User: The target is the site-specific tyrosine recombinase XerD from Actinomycetes: MKPAASDLRLEGSVGWRLAGPAAGRYGLVNEYLGYLADRNYSPKTVRAYGFDLLAFCRWLESEDAALGEVNTDMLLRFLAACREARLPGRPGPNVVTMAGRPADAYAATTINRRLAAISGMFAFRAMRDPDQPNPVPKGREARRVVPGEKTGLLGHTVRKPRPRSTLRLREPKRLPRPLTSAQAGELLESLRTWRDRAIAGLMLYCGLRSCEVLALDVTDADIGGRWLRVWGKGSKERRVPLDVDVARAVQVYLLTERPESDSRRMFLVAKGPSRGQPLTAAGLRTIFRYHRQVTGIVGGHPHALRHSFGTALAEAGVDLTVMRDLLGHTHIDTTARYIHLAPTRVKEEFDAARARIRDRDRPAGSV

The starting design is a 78-residue minibinder: MSVRQLLVYMYFEIHDMYMQADGEDEEELDRMLDEVYDLYQELKARGGKVDEELEKRLQSVYERFEKMDEKFEKKEEN

Here is the predicted structure of the unmutated complex.
Amino acid sequence: MKPAASDLRLEGSVGWRLAGPAAGRYGLVNEYLGYLADRNYSPKTVRAYGFDLLAFCRWLESEDAALGEVNTDMLLRFLAACREARLPGRPGPNVVTMAGRPADAYAATTINRRLAAISGMFAFRAMRDPDQPNPVPKGREARRVVPGEKTGLLGHTVRKPRPRSTLRLREPKRLPRPLTSAQAGELLESLRTWRDRAIAGLMLYCGLRSCEVLALDVTDADIGGRWLRVWGKGSKERRVPLDVDVARAVQVYLLTERPESDSRRMFLVAKGPSRGQPLTAAGLRTIFRYHRQVTGIVGGHPHALRHSFGTALAEAGVDLTVMRDLLGHTHIDTTARYIHLAPTRVKEEFDAARARIRDRDRPAGSV
Amino acid sequence: MSVRQLLVYMYFEIHDMYMQADGEDEEELDRMLDEVYDLYQELKARGGKVDEELEKRLQSVYERFEKMDEKFEKKEEN
């Protein structure tokens, strides 16, 4: 059974500690927080680690897992969940929303603090019980995160030039693999609403970023002409060809599923207390997280869908010139007027490529 | 992964960073988009021939891409 809300909480009446009926299951946390206090860590530091460990324990509770069961794979899943949830940090000024990064640009700082707290706790456990493996990844990045485990006191004096880059679980040189046709189809079939199919299709087949999808207004879609108006950097608009299957999904969503609303946003919350309000970045991430879990497709997140779009077009022989125009890069002043003369050609190339991809990926006997 | 596929991959990644960037980073990412585009067109026009000069230019833009990717990863973490 999963309780609707965790009973775990952090209390500071006599030093910082986990409290609540379930706190006994996570006694290692309170041992570690006490250890930090005994080693003269500031109360603010102990409190911050306490909240980070509380978040981890609440997640373990939702996974029906104990601290003794934590392995590297579970830790990686927790960190992925943190990045998907975009837990509230101290957001910078709302200006970051105009830079094309959602408020989650500051979630990496929170994730780094959580990893440091978790790493410290498991290093503490390993010191006291050598038979317990440390689930924190080893290597150069692990040495920087847990300096007492690998580097000794010298690690503390080398002020980490990259403490936040200790999230090495996402290496910069790891290239995400695009979804196969089978994976894309499976993901799309797992989506039960025309809203969600339209959202995924806009990213996978039309190349939109998730923030661009969420910013669409109902009037931005020309279903009959199969054009979509998309607002880009610096309030510049571009026209994007609307794939024929995506246009159908958008039309069916608008006609049969979109709730009555004062909002002009195309995509709305379909149920619950927020029904009829604009779908948020957090809501979108929840949709894709659920379907990744159901399908087991690890790369079924918005960033990977956009990569799959680019890769599929390239494999279908689409020139980068066409992709550049689809993305609306450059050509701001006089070229914008010239590009107006080119959009029909871009759409023709897009449609031809989509048809080739459809024919290549068509299962036998399907429509 | 072919060189053409790498250039397309880099183009989309650089564009994502460009959409989020401002100031000097935006200007550099904009230049990198043009460079990747030019390399792609030159590779295509040469039918994959004359790799030494293209390879050096590709390696140069790839190294700049990795620096910027690492920088945006750090901003994301901060």

Where does it sit on the target?

Model: All structures and binding effects here are computed, not measured. The binder's first helix lays Tyr11 and Phe12 against a helical patch of the target that includes Phe309, Gly310, Leu320, Met323 and Leu327, while its Asp16 pairs with target Arg209 and Arg306. The second helix runs past target Asp319, Thr321 and His329.

User: Is combining V8L, Y9N, Y40I and E77Q likely to hurt the interaction?

Model: Yes, it is predicted to hurt badly, so the starting design remains the reference, the best so far. In helix 1, Val8 rests on target Ala314, and Tyr9 on target Leu175, Pro176 and His307. Tyr40 in helix 2 covers target Leu320, while Glu77 in helix 3 has no lasting contact. The variant cannot be placed reliably. Disrupted nonpolar packing is a plausible cause, but no single mutation can be blamed.

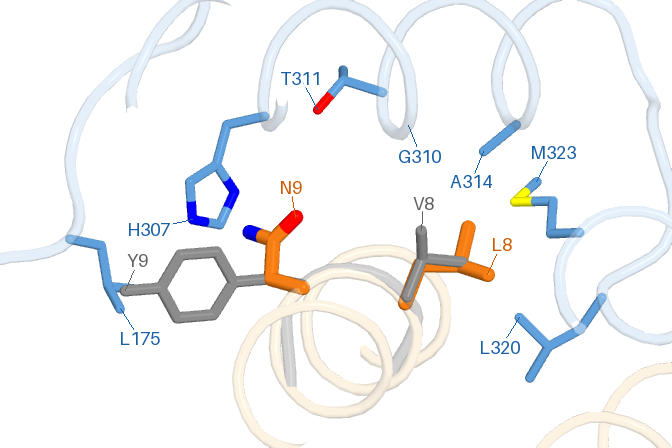
V8L and Y9N near target Leu175, His307 and Ala314, with old side chains gray, new ones orange and target residues blue. Here and below, any dashes link polar atoms that lie close in one sampled model; some don't hold up in repeat predictions, and the text doesn't count them.

User: Is binding enhanced by K44R?

Model: No, predicted binding is diminished, and the mutation is dropped. Lys44 in helix 2 forms a salt bridge with target Asp319, whereas the arginine variant has no dependable pose. Since the charge is preserved, the size or geometry of the side chain may matter here.

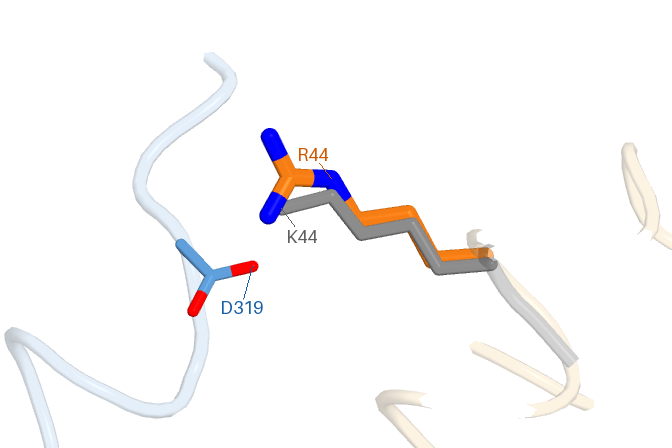
K44R beside target Asp319.

User: Summarise the binding consequence of N78D.

Model: Predicted binding is essentially unaltered, and the reference stands. The pose shifts, but neither asparagine nor aspartate at the binder's tail holds on to the target, which may be why the added charge matters little.

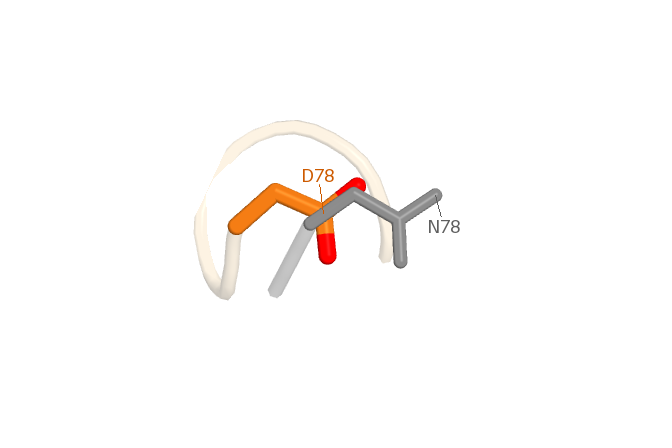
N78D, with no target residue close enough to show.

User: Where does a variant with V8S, Y9L, Y11H and M19I stand relative to the reference?

Model: About level in predicted binding, so these helix 1 mutations are not kept. Ser8 only grazes target Ala314, where valine packs. Leu9 retains target Leu175 and His307, trading Pro176 for Thr311. His11 stays on target Leu320 and Arg324 but loses tyrosine's contact with Leu327 and hydrogen bond to His329. Ile19 keeps target Arg209 and Lys233 but not Gly232.

Other hydrogen bonds disappear as the pose moves, while binder Leu6 reaches target Leu169 and binder Tyr40 meets target Asp319. The gains may offset the losses.

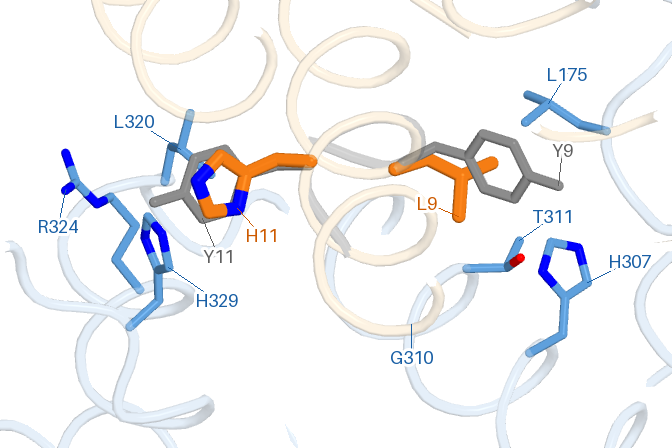
Y11H and Y9L among target Leu175, His307, Leu320, Arg324 and His329.

User: Would K44N be expected to raise or lower binding?

Model: Lower it, by the prediction, so Lys44 stays. Asparagine is shorter and neutral, and cannot reproduce the salt bridge to target Asp319. That loss is a reasonable explanation, although the variant's placement is too uncertain to confirm it, and the arginine trial suggests that charge alone is insufficient.

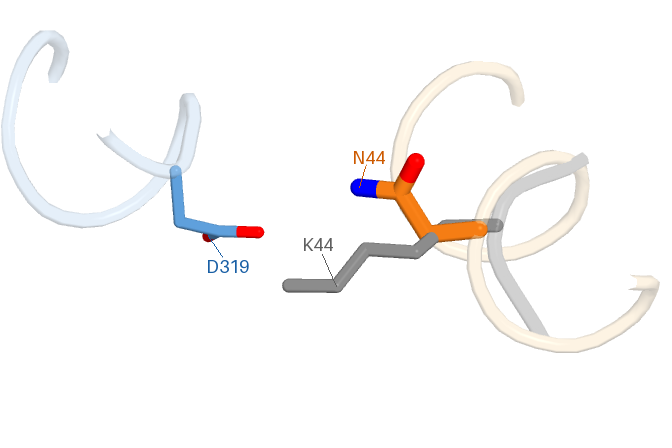
K44N beside target Asp319.

User: Is the E76G variant a stronger binder than the reference?

Model: No, it is predicted to be roughly equivalent and is not adopted. Neither residue at this helix 3 position makes a steady target contact. In the shifted pose, binder Asp69 gains a salt bridge to target Arg174 while binder Glu13 lets go of target His307, perhaps an even exchange.

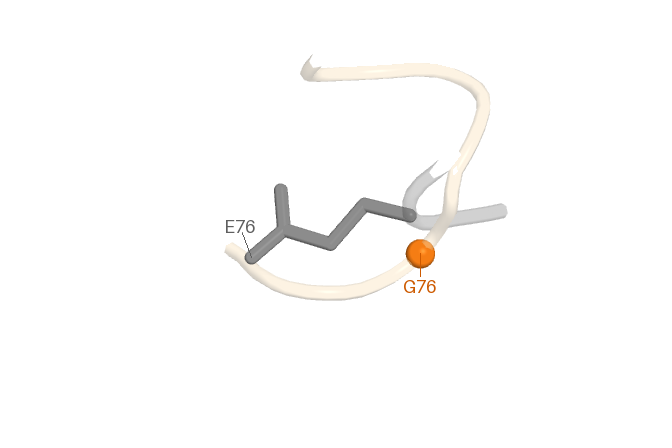
E76G, with no target residue near enough to draw.

User: Are Y9W, L33Q, D69F and E77Y together likely to hurt the interaction?

Model: No, the modelled interaction stays about the same, and the reference is unchanged. Trp9 keeps tyrosine's partners, and its larger ring adds target Arg174. In helix 2, Leu33 lies against target His329, whereas polar Gln33 hydrogen-bonds to target Thr330. Of the previously unengaged helix 3 positions, Phe69 brushes target Arg174 and Tyr77 remains free. Binder Tyr18 and Asp30 also lose target His329, possibly cancelling any benefit.

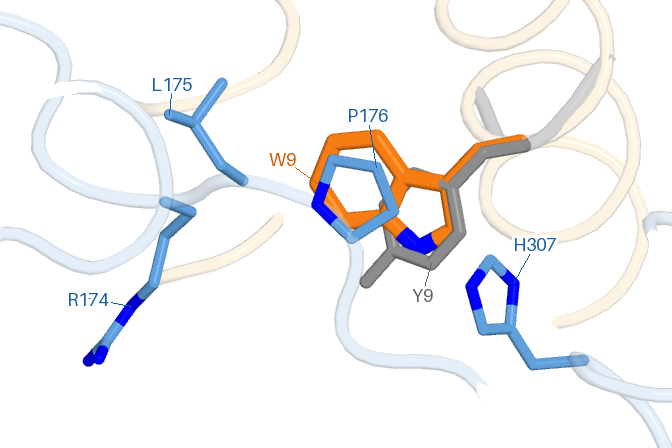
Y9W with target Arg174, Leu175, Pro176 and His307.

User: Is binding enhanced by M19E, D34H, Q41K and K44M?

Model: No, computed binding is diminished, and the set is discarded. In the reference, Met19 lies against target Arg209, Gly232 and Lys233, Asp34 skims target His329, and Gln41 hydrogen-bonds to target Asp319 and Thr321. No trustworthy pose emerges for the variant. Losing Lys44's salt bridge fits the earlier trials, but the other mutations may contribute.

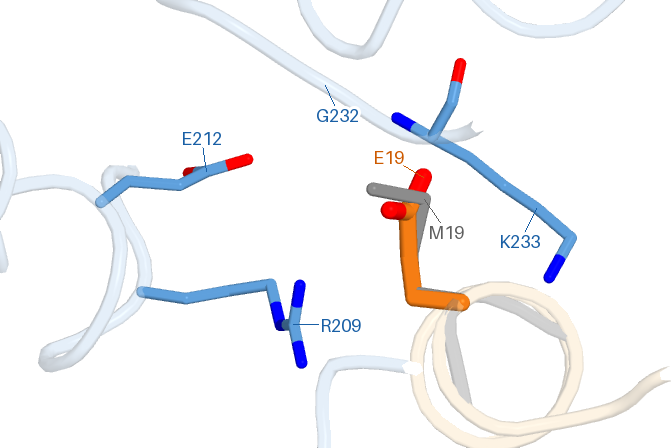
M19E near target Arg209, Glu212, Gly232 and Lys233.

User: Summarise what D34H, Y37F, Q41S and E77D do to binding.

Model: They reduce predicted binding, so none carries forward. Tyr37 in helix 2 sits against target Leu320, Thr321 and Arg324 and hydrogen-bonds to Thr321. Phenylalanine lacks its hydroxyl, and serine may be too short to replace Gln41's bonds. Binder Asp34 and Glu77 have little contact to lose. A weakened polar network is plausible, though the new contacts cannot be assigned and the mutations are not separated.

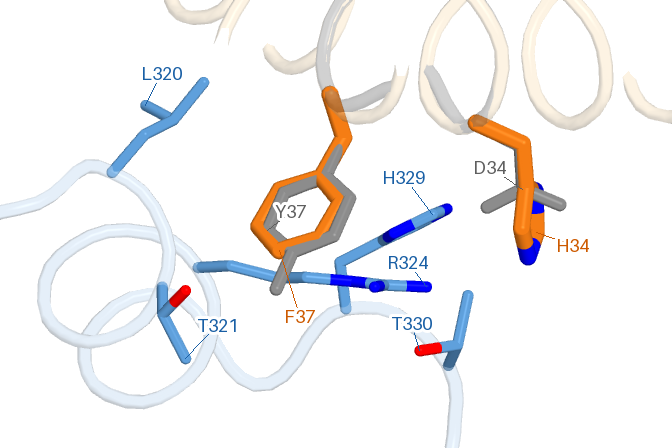
Y37F and D34H near target Leu320, Thr321, Arg324 and His329.

User: Where does D30A stand against the reference?

Model: Roughly level in the predictions, so Asp30 is retained. This helix 2 aspartate hydrogen-bonds to target His329, while alanine touches target His331 instead. Binder Tyr18 also leaves His329, and binder Leu6 and Tyr40 gain packing. The hydrogen bond therefore appears dispensable.

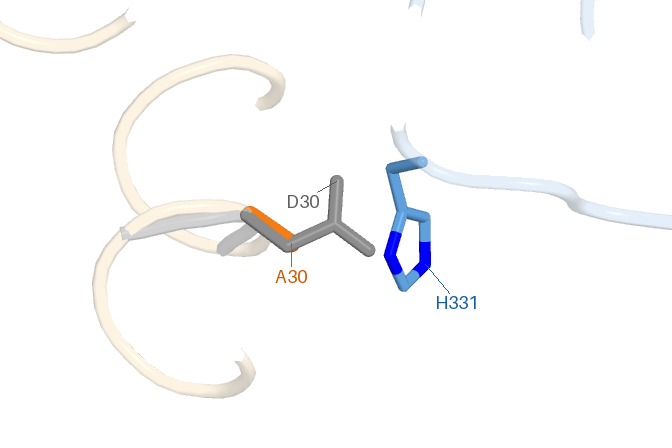
D30A beside target His331.

User: Would F12W be expected to raise or lower binding?

Model: Raise it, by a large predicted margin, and this variant becomes the reference. Phe12 in helix 1 nestles among target Arg306, Phe309, Gly310, Met323 and Leu327. Tryptophan keeps these, reaches target Gly207 and hydrogen-bonds to the backbone of Arg306. Its larger ring probably fills the site more fully, and it offers an NH that phenylalanine lacks.

The pose also adjusts: binder Gln5 gains target Ala314 and Glu315, while binder Glu13 loses its bond to target His303.

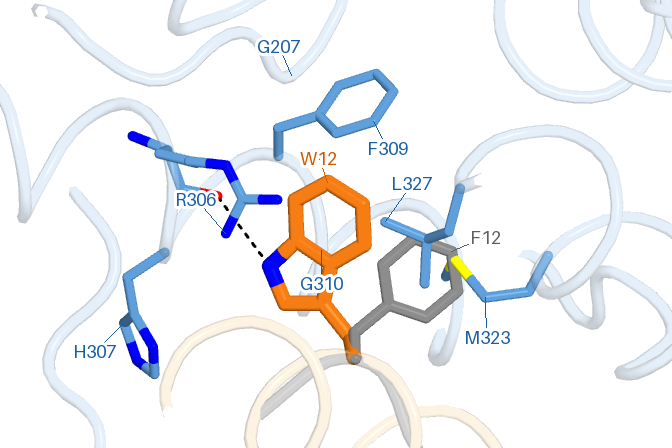
F12W among target Gly207, Arg306, Phe309, Gly310, Met323 and Leu327.

User: Does adding E63D make a stronger binder than this reference?

Model: No, the two are computed to be about equivalent, so Glu63 stays. Neither acid at this helix 3 position engages the target steadily. Binder Glu13 and Asp69 gain salt bridges to target Arg174, and binder Tyr9 moves from target Pro176 to Pro172, with no evident net benefit.

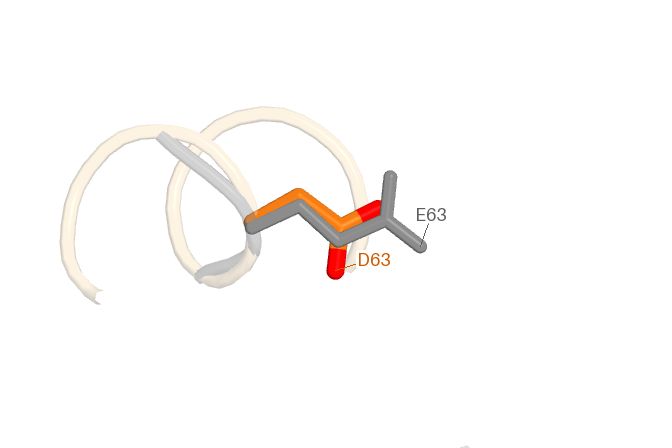
E63D, with no target residue close enough to appear.

User: Is Q20Y likely to hurt the interaction?

Model: Yes, it is predicted to hurt, and it is left out. Gln20 in helix 1 only brushes target Arg209. Tyrosine lies against target Arg209, Cys211, Glu212, Gly232 and Lys233, hydrogen-bonding to Glu212. However, the pose shifts, and binder Trp12 and Tyr18 lose their hydrogen bonds to target Arg306 and Lys233, respectively. Accommodating the ring may cost more than its new contacts return.

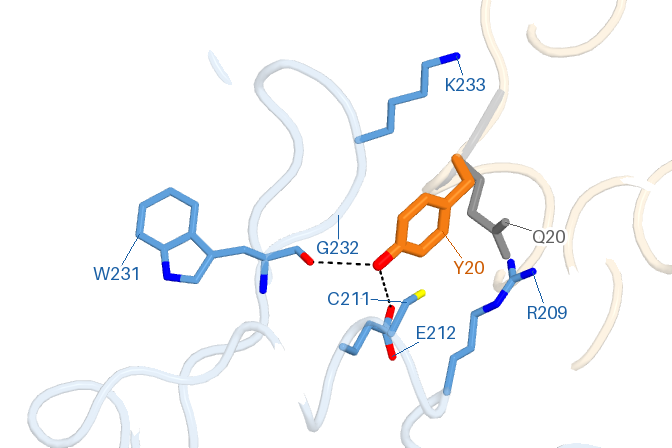
Q20Y with target Arg209, Cys211, Glu212, Gly232 and Lys233.

User: Is binding enhanced by Y9M, W12F, E66M and F72Y?

Model: Yes, predicted binding is enhanced, making this the new reference. Tyr9 rests on target Pro176, whereas Met9 lightly touches target Thr311 and Ala314. Restoring Phe12 gives up target Gly207 and the backbone hydrogen bond but preserves the main packing. In helix 3, Met66 replaces a salt bridge to target Arg170 with a glancing contact, and position 72 has no steady partner either way.

The pose shifts, and these local contacts do not explain the gain. No mutation can be credited alone, so this does not show that phenylalanine beats tryptophan.

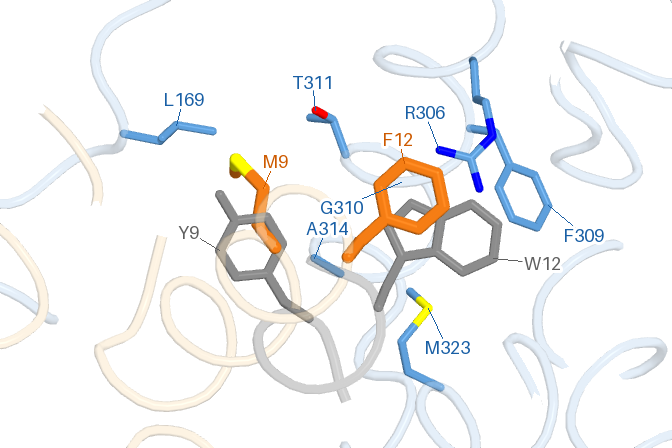
W12F and Y9M near target Arg306, Phe309, Thr311, Ala314 and Met323.

User: Which design is best overall?

Model: That latest variant, predicted to bind far better than the start. With position 12 reverted, it differs only by Y9M, E66M and F72Y: MSVRQLLVMMYFEIHDMYMQADGEDEEELDRMLDEVYDLYQELKARGGKVDEELEKRLQSVYERFMKMDEKYEKKEEN

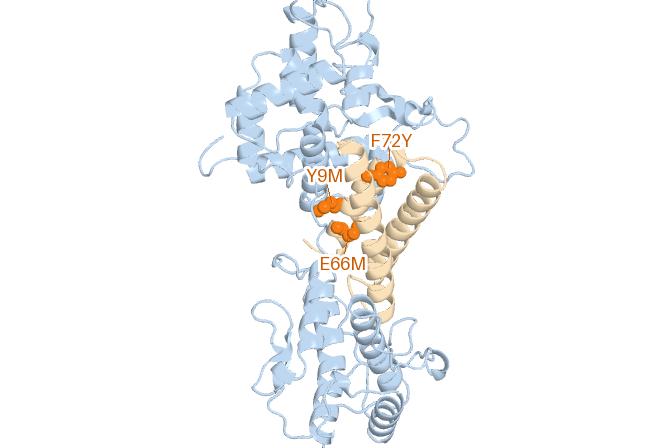
The whole final complex, with the target pale blue, the binder pale orange and the side chains changed by Y9M, E66M and F72Y as orange spheres.

User: What does this target want from a binder?

Model: The predictions favor an aromatic residue at binder position 12 against target Phe309, Gly310, Met323 and Leu327, flanked by packing from Val8 and Tyr11. Tryptophan helps greatly as a lone mutation, though the best design has phenylalanine. Around this core, binder Asp16 pairs with target Arg209 and Arg306, and binder Glu26 with target Lys233, although neither acid is varied.

On helix 2, they favor lysine at 44 opposite target Asp319 and, less certainly, the hydrogen-bonding side chains of Tyr37, Tyr40 and Gln41. Met9, Met66 and Tyr72 are supported only as a group, in a design whose helix 3 reaches target Leu169, Lys173 and His303 through Tyr62, Glu70 and Glu76.

They disfavor arginine or asparagine at binder position 44, tyrosine at 20, and the combination of V8L, Y9N, Y40I and E77Q. The single mutations at 30, 63, 76 and 78 make little difference, and extra contacts are no guarantee of better predicted binding when they disturb existing ones.